How does a small protein settle against a surface crowded with arginines? Each arginine ends in a positive charge that is well solvated by water, and a partner that buries it must offer something in return. At this site on a bacterial DinB-like domain-containing protein, arginines project from both helices and loops, with aromatic and aliphatic side chains among them.

The target sequence is: MDARIQLLLQVFDQAYTAPSWHGTPLRGAIRGVSARQALWRPGKNRHSIWDLVLHTAYWKCIVRRRLLRDPGISFPRAGANWPQLPMVKNEAAWRRDRALLENEHRLLRGAIARLDPRELRRRAWRSRWPVDTQVYGIASHDLYHAGQIQLLKRLMRR

The starting design, a 94-residue minibinder, is: NKKKKEKLLIELLELLLNHPQLKNNKDIKELKKEYKKAKKAAKKGKGDSKKLKAILMDAYAIFDEVQMEYFGSEDPDDPPNKKIKKLFKKYQKQ

Predicted complex (target, then binder):
Amino acid sequence: MDARIQLLLQVFDQAYTAPSWHGTPLRGAIRGVSARQALWRPGKNRHSIWDLVLHTAYWKCIVRRRLLRDPGISFPRAGANWPQLPMVKNEAAWRRDRALLENEHRLLRGAIARLDPRELRRRAWRSRWPVDTQVYGIASHDLYHAGQIQLLKRLMRR
Amino acid sequence: NKKKKEKLLIELLELLLNHPQLKNNKDIKELKKEYKKAKKAAKKGKGDSKKLKAILMDAYAIFDEVQMEYFGSEDPDDPPNKKIKKLFKKYQKQ
Repeated sequence: MDARIQLLLQVFDQAYTAPSWHGTPLRGAIRGVSARQALWRPGKNRHSIWDLVLHTAYWKCIVRRRLLRDPGISFPRAGANWPQLPMVKNEAAWRRDRALLENEHRLLRGAIARLDPRELRRRAWRSRWPVDTQVYGIASHDLYHAGQIQLLKRLMRR
Repeated sequence: NKKKKEKLLIELLELLLNHPQLKNNKDIKELKKEYKKAKKAAKKGKGDSKKLKAILMDAYAIFDEVQMEYFGSEDPDDPPNKKIKKLFKKYQKQ
């Protein structure tokens, strides 16, 4: 496997689940969060942890569409950018939405692993950003929101 | 109901694809070509909502990226964006 693809996969995995020298990755930030806690909002019209889980899953789906050049790939939840929470907001629904994020991460990982290294610096399909920027950008996106989740967990404990 | 959902989808796509901030975006220009074909087929009663939905997903993602890049905001609520968000919510409820 090309060393550039290996590096992108390492960055991608370390942002989500793999051991890293930096702070808590996204899956680690979600660990132990109940549905009730995931619904908590720090104020009116502010995002919850559950909103952030669907948001990160959505953007992984968008990046996968771009890497595969496949307009047939759809996200299984209504709403763009900030998908709608399910009508019934229980532990089973929360577990399904965490699984949705896990599945989108796994599917995107497969797409990254199959990238042609010659395409990495070329503009991605349906974006003005390069292919490699899509990959390390979505990893940075995971860490960005993992930080927000860790802060939300502290705020709800006050 | 199916015709109402398609009408909302077309209305939403008109707002997104003609948004002033997307005027010179190469991907939006390409999506407009695909949209014109799909819209023409819809007028003849031969519409494929799958194509229109795929165009919406890509156009909305480009729109969100441009908003984030231009304003540095995760959730800008400018009047044109508020109209698009409201219409998208209405479309989703169909």

All structures and binding effects here are computed predictions, and none is measured. Each step mutates the binder, starting from the best design so far, and is judged against that design.

We begin with L31→V in the binder's second helix, where leucine rests against target R126. With this mutation, the predicted association seems to hold. Valine still reaches R126, so a slightly shorter aliphatic side chain appears sufficient. Elsewhere a few contacts shift, including a new hydrogen bond from binder Y60 to target N81. With no net gain, L31 stays.

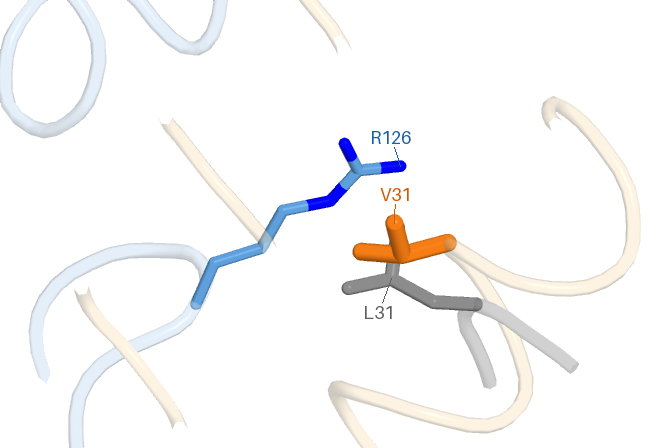
L31→V beside target R126, with the old side chain in gray, the new one in orange and target residues in blue. Here and below, any dashes link polar atoms that lie close in one sampled model; the text goes by what most predictions agree on, which may be fewer bonds.

The next step combines E34→R, E65→I and F88→D. Binder E34 forms a salt bridge with target R126, E65 pairs with target R66 and lies against W59, and F88 covers target G79 and A80. Predicted binding is greatly diminished, and no reliable pose emerges. Reversing a charge, removing another and replacing a packing ring with an acid could each be costly, but we cannot separate them. All three are dropped.

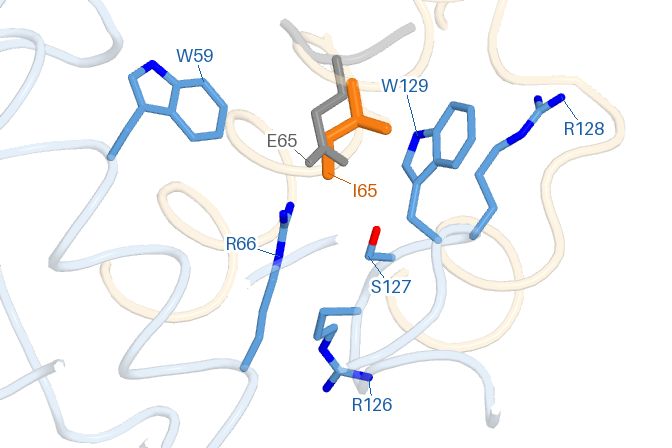
E65→I overlaid on the earlier design's pose, with target W59, R66 and R126 to W129.

Now consider D58→A in the third helix. This aspartate forms salt bridges with two target arginines, R65 and R126. The binder bearing alanine is predicted to stick far worse than the best design so far, and its placement becomes uncertain. A methyl group can compensate neither charge, so the mutation probably removes a link between a helix and a loop of the target. D58 is kept.

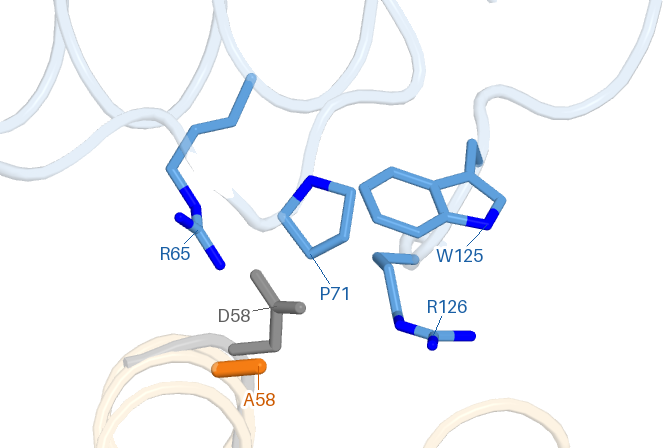
D58→A overlaid on the earlier design's pose, with target R65, P71, W125 and R126.

L31→Y returns to the leucine that lies against target R126. This variant falls far short of the best design so far in predicted binding, with no dependable arrangement of the two chains. Since valine is tolerated, a reasonable inference is that the space suits a modest aliphatic group and cannot accommodate a long, rigid phenol. The leucine remains.

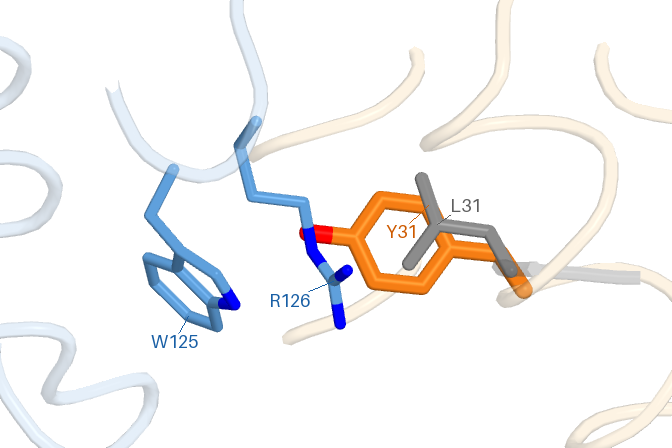
L31→Y overlaid on the earlier design's pose, near target W125 and R126.

K26→P changes a lysine at the start of the second helix that makes no lasting contact with the target. With proline, the predicted association seems to improve. The new residue has no steady contact either, so contacts do not explain the gain. Proline often fits the first turn of a helix and may stiffen it, and losing a positive charge near an arginine-rich surface may also help. P26 is carried forward.

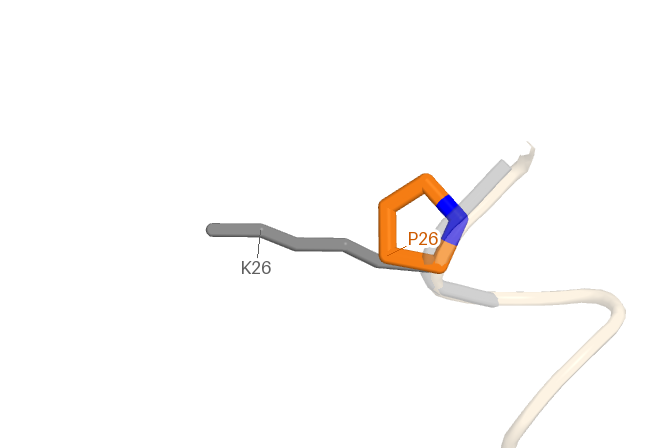
K26→P, with no target residue close enough to be drawn.

Here we examine E69→S, in the third helix, where glutamate pairs with target R128. Computed binding is sharply reduced, and the binder no longer finds a convincing pose. Serine lacks both the charge and the reach of glutamate, and this step alone cannot tell us which matters. The mutation is discarded.

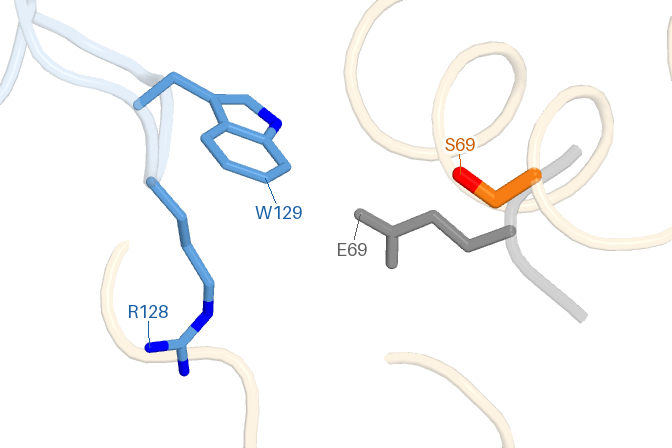
E69→S near target R128 and W129.

D58→N revisits the aspartate between target R65 and R126. The binder bearing asparagine is expected to stick far worse, again without a trustworthy pose. Asparagine has nearly the shape of aspartate and can still form hydrogen bonds, but it is neutral. Together with the alanine result, this points to the negative charge itself as the requirement, and D58 stays.

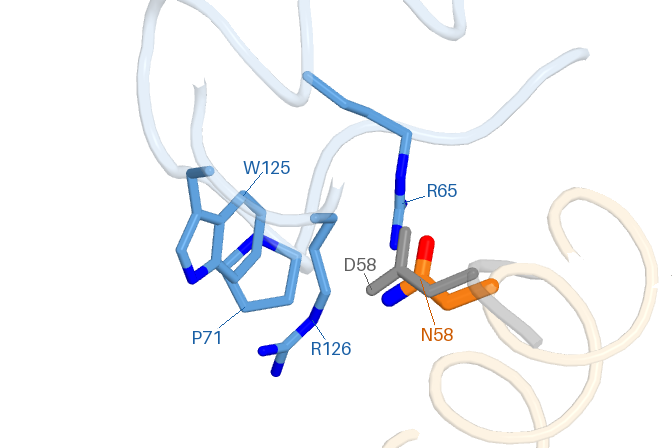
D58→N overlaid on the earlier design's pose, with target R65, P71, W125 and R126.

D27→S alters a second-helix aspartate that forms a salt bridge with target R123, touches R126 and hydrogen bonds to the backbone of S127. The variant matches the best design so far in predicted binding. Serine keeps the latter two contacts and hydrogen bonds to R123, while binder E30 picks up a salt bridge with that arginine and P26 leans against it. A neighboring acid can apparently take over the charge pairing. The mutation is not adopted at this step.

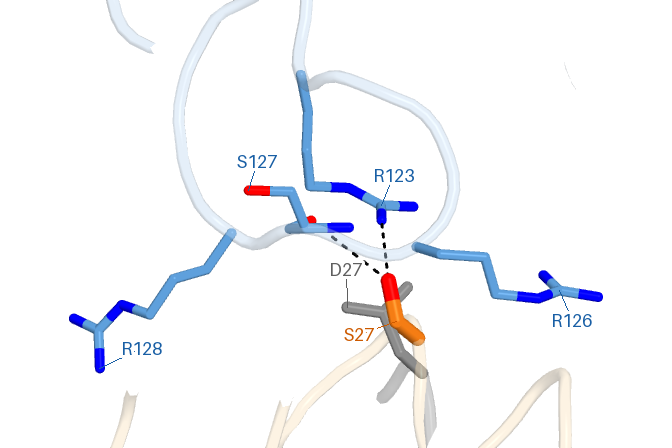
D27→S among target R123, R126, S127 and R128.

Next comes M57→W in the third helix, where methionine lies against target I62, R65 and S74. With tryptophan, the predicted association seems to deteriorate. The ring keeps R65 and S74 and reaches target Y58, but loses I62, while binder M68 gains a touch on target W59. A bulky indole may fit this spot awkwardly even though it finds things to touch. The mutation is set aside.

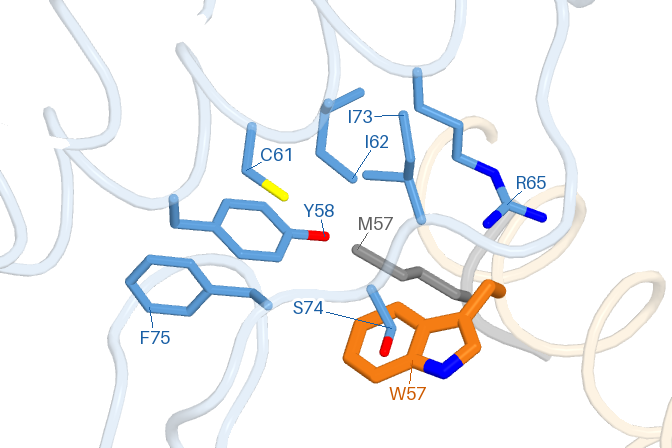
M57→W with target Y58, I62, R65 and S74 among the surrounding residues.

One helical turn along, A61→Y replaces an alanine that sits against target W59 and I62. Modelled binding is weakened. Tyrosine touches target Y58, I62 and R65 but leaves W59. Binder D64 gains hydrogen bonds, yet binder M57 loses I62 and R65, and A54 loses target P71. The ring probably displaces a helix that alanine allows to lie close, so A61 is retained.

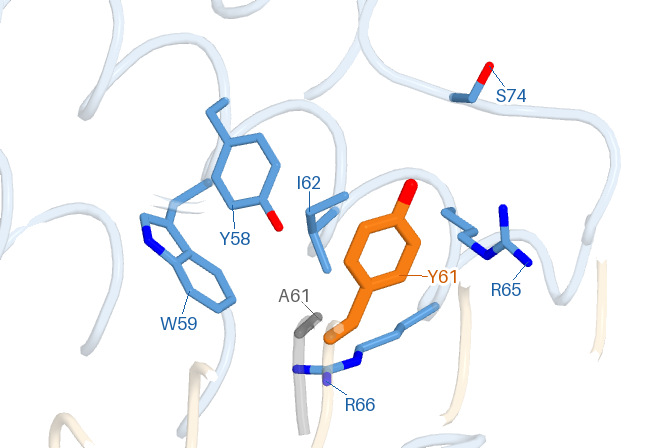
A61→Y with target Y58, W59, I62, R65, R66 and S74.

E65→Q, P76→M and Q92→T arrive together. Binder E65 contacts target W59 and R66, P76 lies in a loop with no steady target contact, and Q92 in the fourth helix touches target A78. This binder is predicted to stick far worse, with no well-defined pose. Losing the salt bridge to R66 is a plausible cause, but a looser loop or a shorter residue at 92 could also contribute. None is kept.

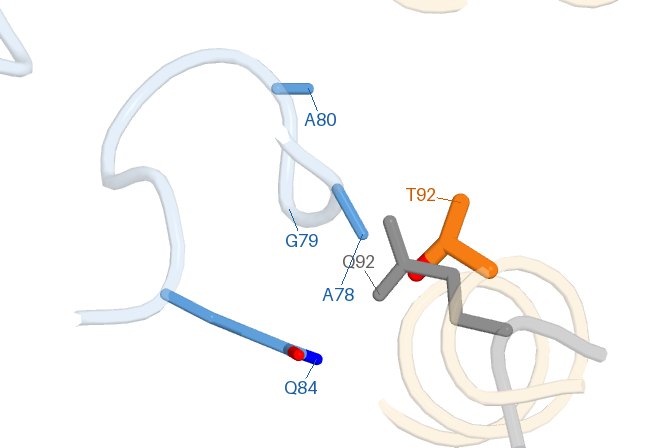
Q92→T near target A78, G79, A80 and Q84.

M57→V again changes the methionine that spans target I62, R65 and S74. The variant outperforms the best design so far in predicted binding. Of those partners, valine touches only R65, a reminder that more contacts need not make a better interface. Given the tryptophan result, a compact side chain may let the helix seat more comfortably, and it has less flexibility to lose on binding than methionine. V57 joins P26 in the design.

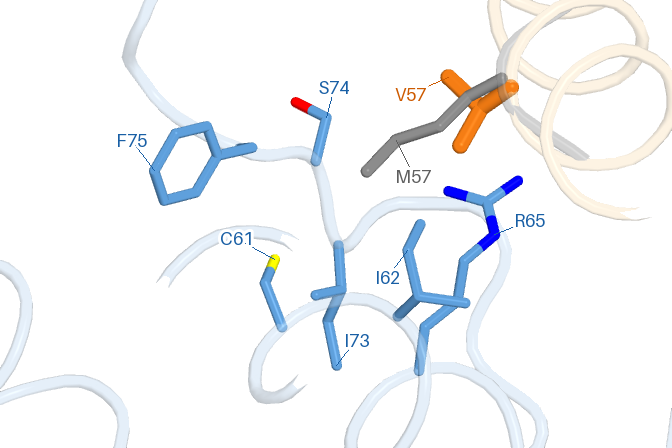
M57→V with target I62, R65 and S74 among the surrounding residues.

Now take E30→D, L31→F and D64→N. Binder E30 pairs with target R126, L31 rests on the same arginine, and D64 lies against target W59 and N81. With these mutations, the predicted association seems to deteriorate severely, and the pose cannot be assigned with confidence. Phenylalanine recalls the poorly tolerated tyrosine at 31, but shortening one acid and neutralizing another are not examined separately. The set is dropped.

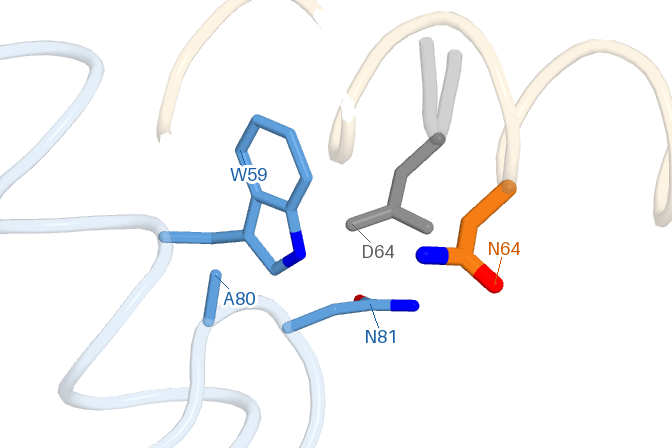
D64→N near target W59, A80 and N81.

Here the mutation is A54→E, at a third-helix alanine that makes a backbone hydrogen bond with target R65. Predicted binding is essentially unaffected. The hydrogen bond persists, as it need not depend on the side chain, and glutamate lies against target P71. No new salt bridge appears, which may be why the added charge brings no clear benefit. A54 stays for now.

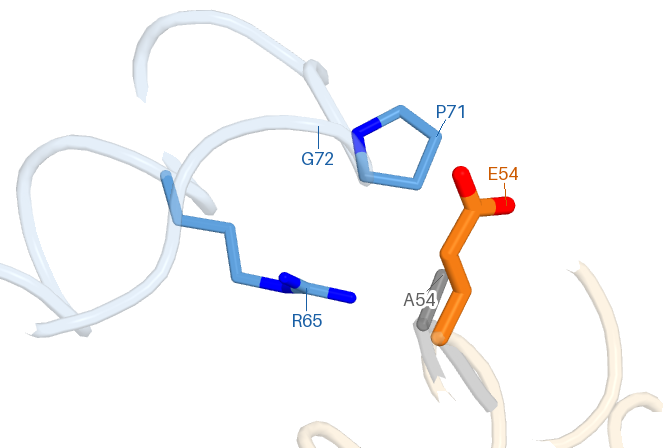
A54→E beside target R65, P71 and G72.

The following step combines N25→H, D27→S and A54→E. Binder N25 is a loop residue without a steady target contact, D27 engages target R123, R126 and S127, and A54 bonds through the backbone to target R65. The binder bearing all three is predicted to stick better than the best design so far. H25 now lies against target S127 and R128, S27 and E54 repeat their earlier contacts, and binder P26 touches target R123. The histidine is an attractive explanation, since the other two mutations are neutral singly, but it is never tested alone and they may cooperate. All three are carried forward.

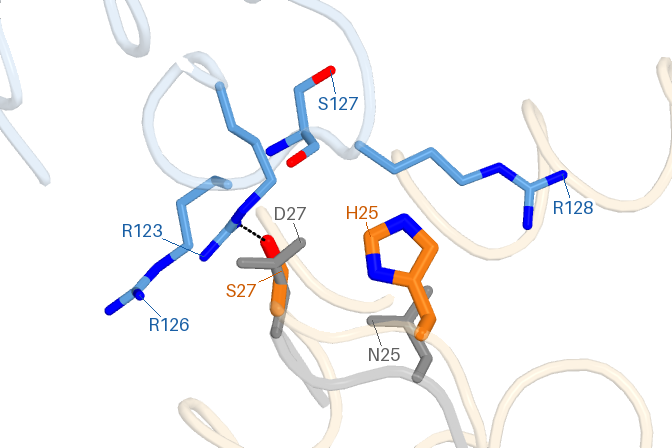
D27→S and N25→H with target R123, R126, S127 and R128.

Consider H25→M, A61→F and E69→Q together. Binder H25 rests on target S127 and R128, A61 on target W59 and I62, and E69 pairs with target R128. This variant badly underperforms the best design so far in predicted binding and yields no credible pose. A ring at 61 may crowd the interface, as tyrosine seems to, while two contacts with R128 are altered at once. Blame cannot be assigned, and the set is discarded.

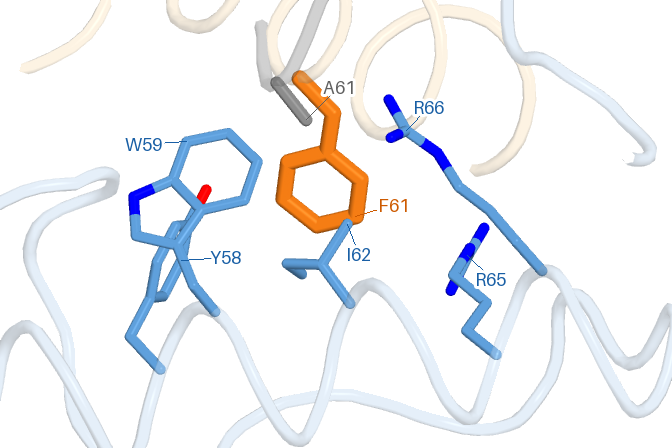
A61→F with target Y58, W59, I62, R65 and R66.

E69→Q is then made alone, at the glutamate paired with target R128. With glutamine, the predicted association seems to hold. It only grazes target R128 and W129, so the salt bridge is dispensable in this design, and this mutation alone does not explain the preceding result. Why is serine so much more damaging? Length may matter, or the mutations adopted since then, including H25 against R128, may provide support. E69 is retained.

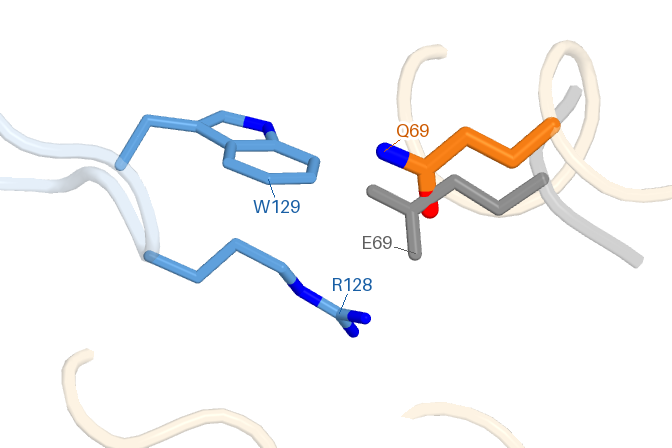
E69→Q near target R128 and W129.

Here we examine E54→I, V57→I and D58→Q, all in the third helix. Binder E54 contacts target R65 and P71, V57 touches R65, and D58 bridges R65 and R126. Computed binding is heavily diminished, with no secure pose. The loss of charge at 58 is the leading suspect, given the alanine and asparagine results, though the isoleucines may add to it. None is adopted.

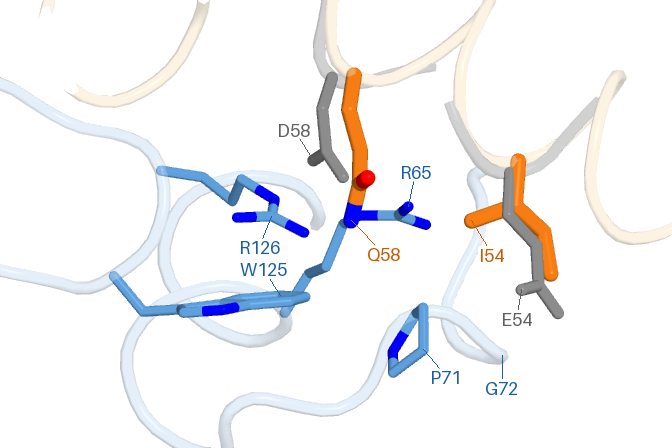
D58→Q and E54→I overlaid on the earlier design's pose, with target R65, P71, G72, W125 and R126.

The best design overall carries N25→H, K26→P, D27→S, A54→E and M57→V. It is predicted to bind far better than the starting design, with a confidently modelled interface.

Its sequence is: NKKKKEKLLIELLELLLNHPQLKNHPSIKELKKEYKKAKKAAKKGKGDSKKLKEILVDAYAIFDEVQMEYFGSEDPDDPPNKKIKKLFKKYQKQ

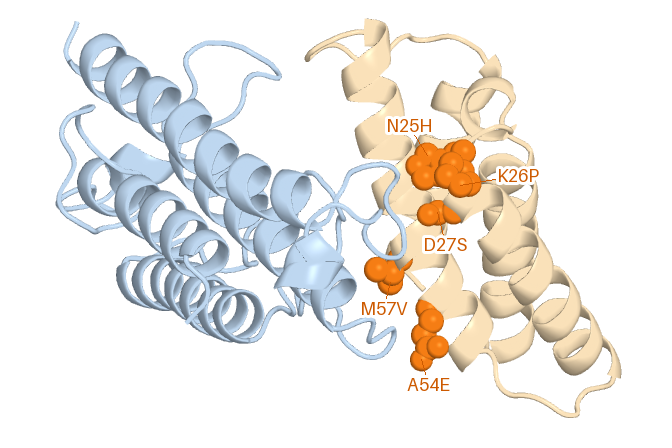
The final complex, with the target in pale blue, the binder in pale orange and side chains that differ from the start as orange spheres.

What does this target want? The predictions favor, most clearly, an aspartate at binder position 58, between target R65 and R126. Binder E30, E34 and E65 supply further salt bridges to target R123, R126 and R66, though none is tested singly. At 69, facing target R128, glutamate or glutamine serves in the improved design, while serine is a risk.

For packing, the predictions favor modest side chains: leucine or valine at 31, valine at 57 and alanine at 61. They also favor proline at 26, and the combination of H25, S27 and E54. Binder Y60, D64, F88 and Q92 complete the interface around target W59 and A78 to N81, with their individual contributions unresolved. Avoid neutralizing position 58, and avoid large aromatic rings at 31, 57 and 61.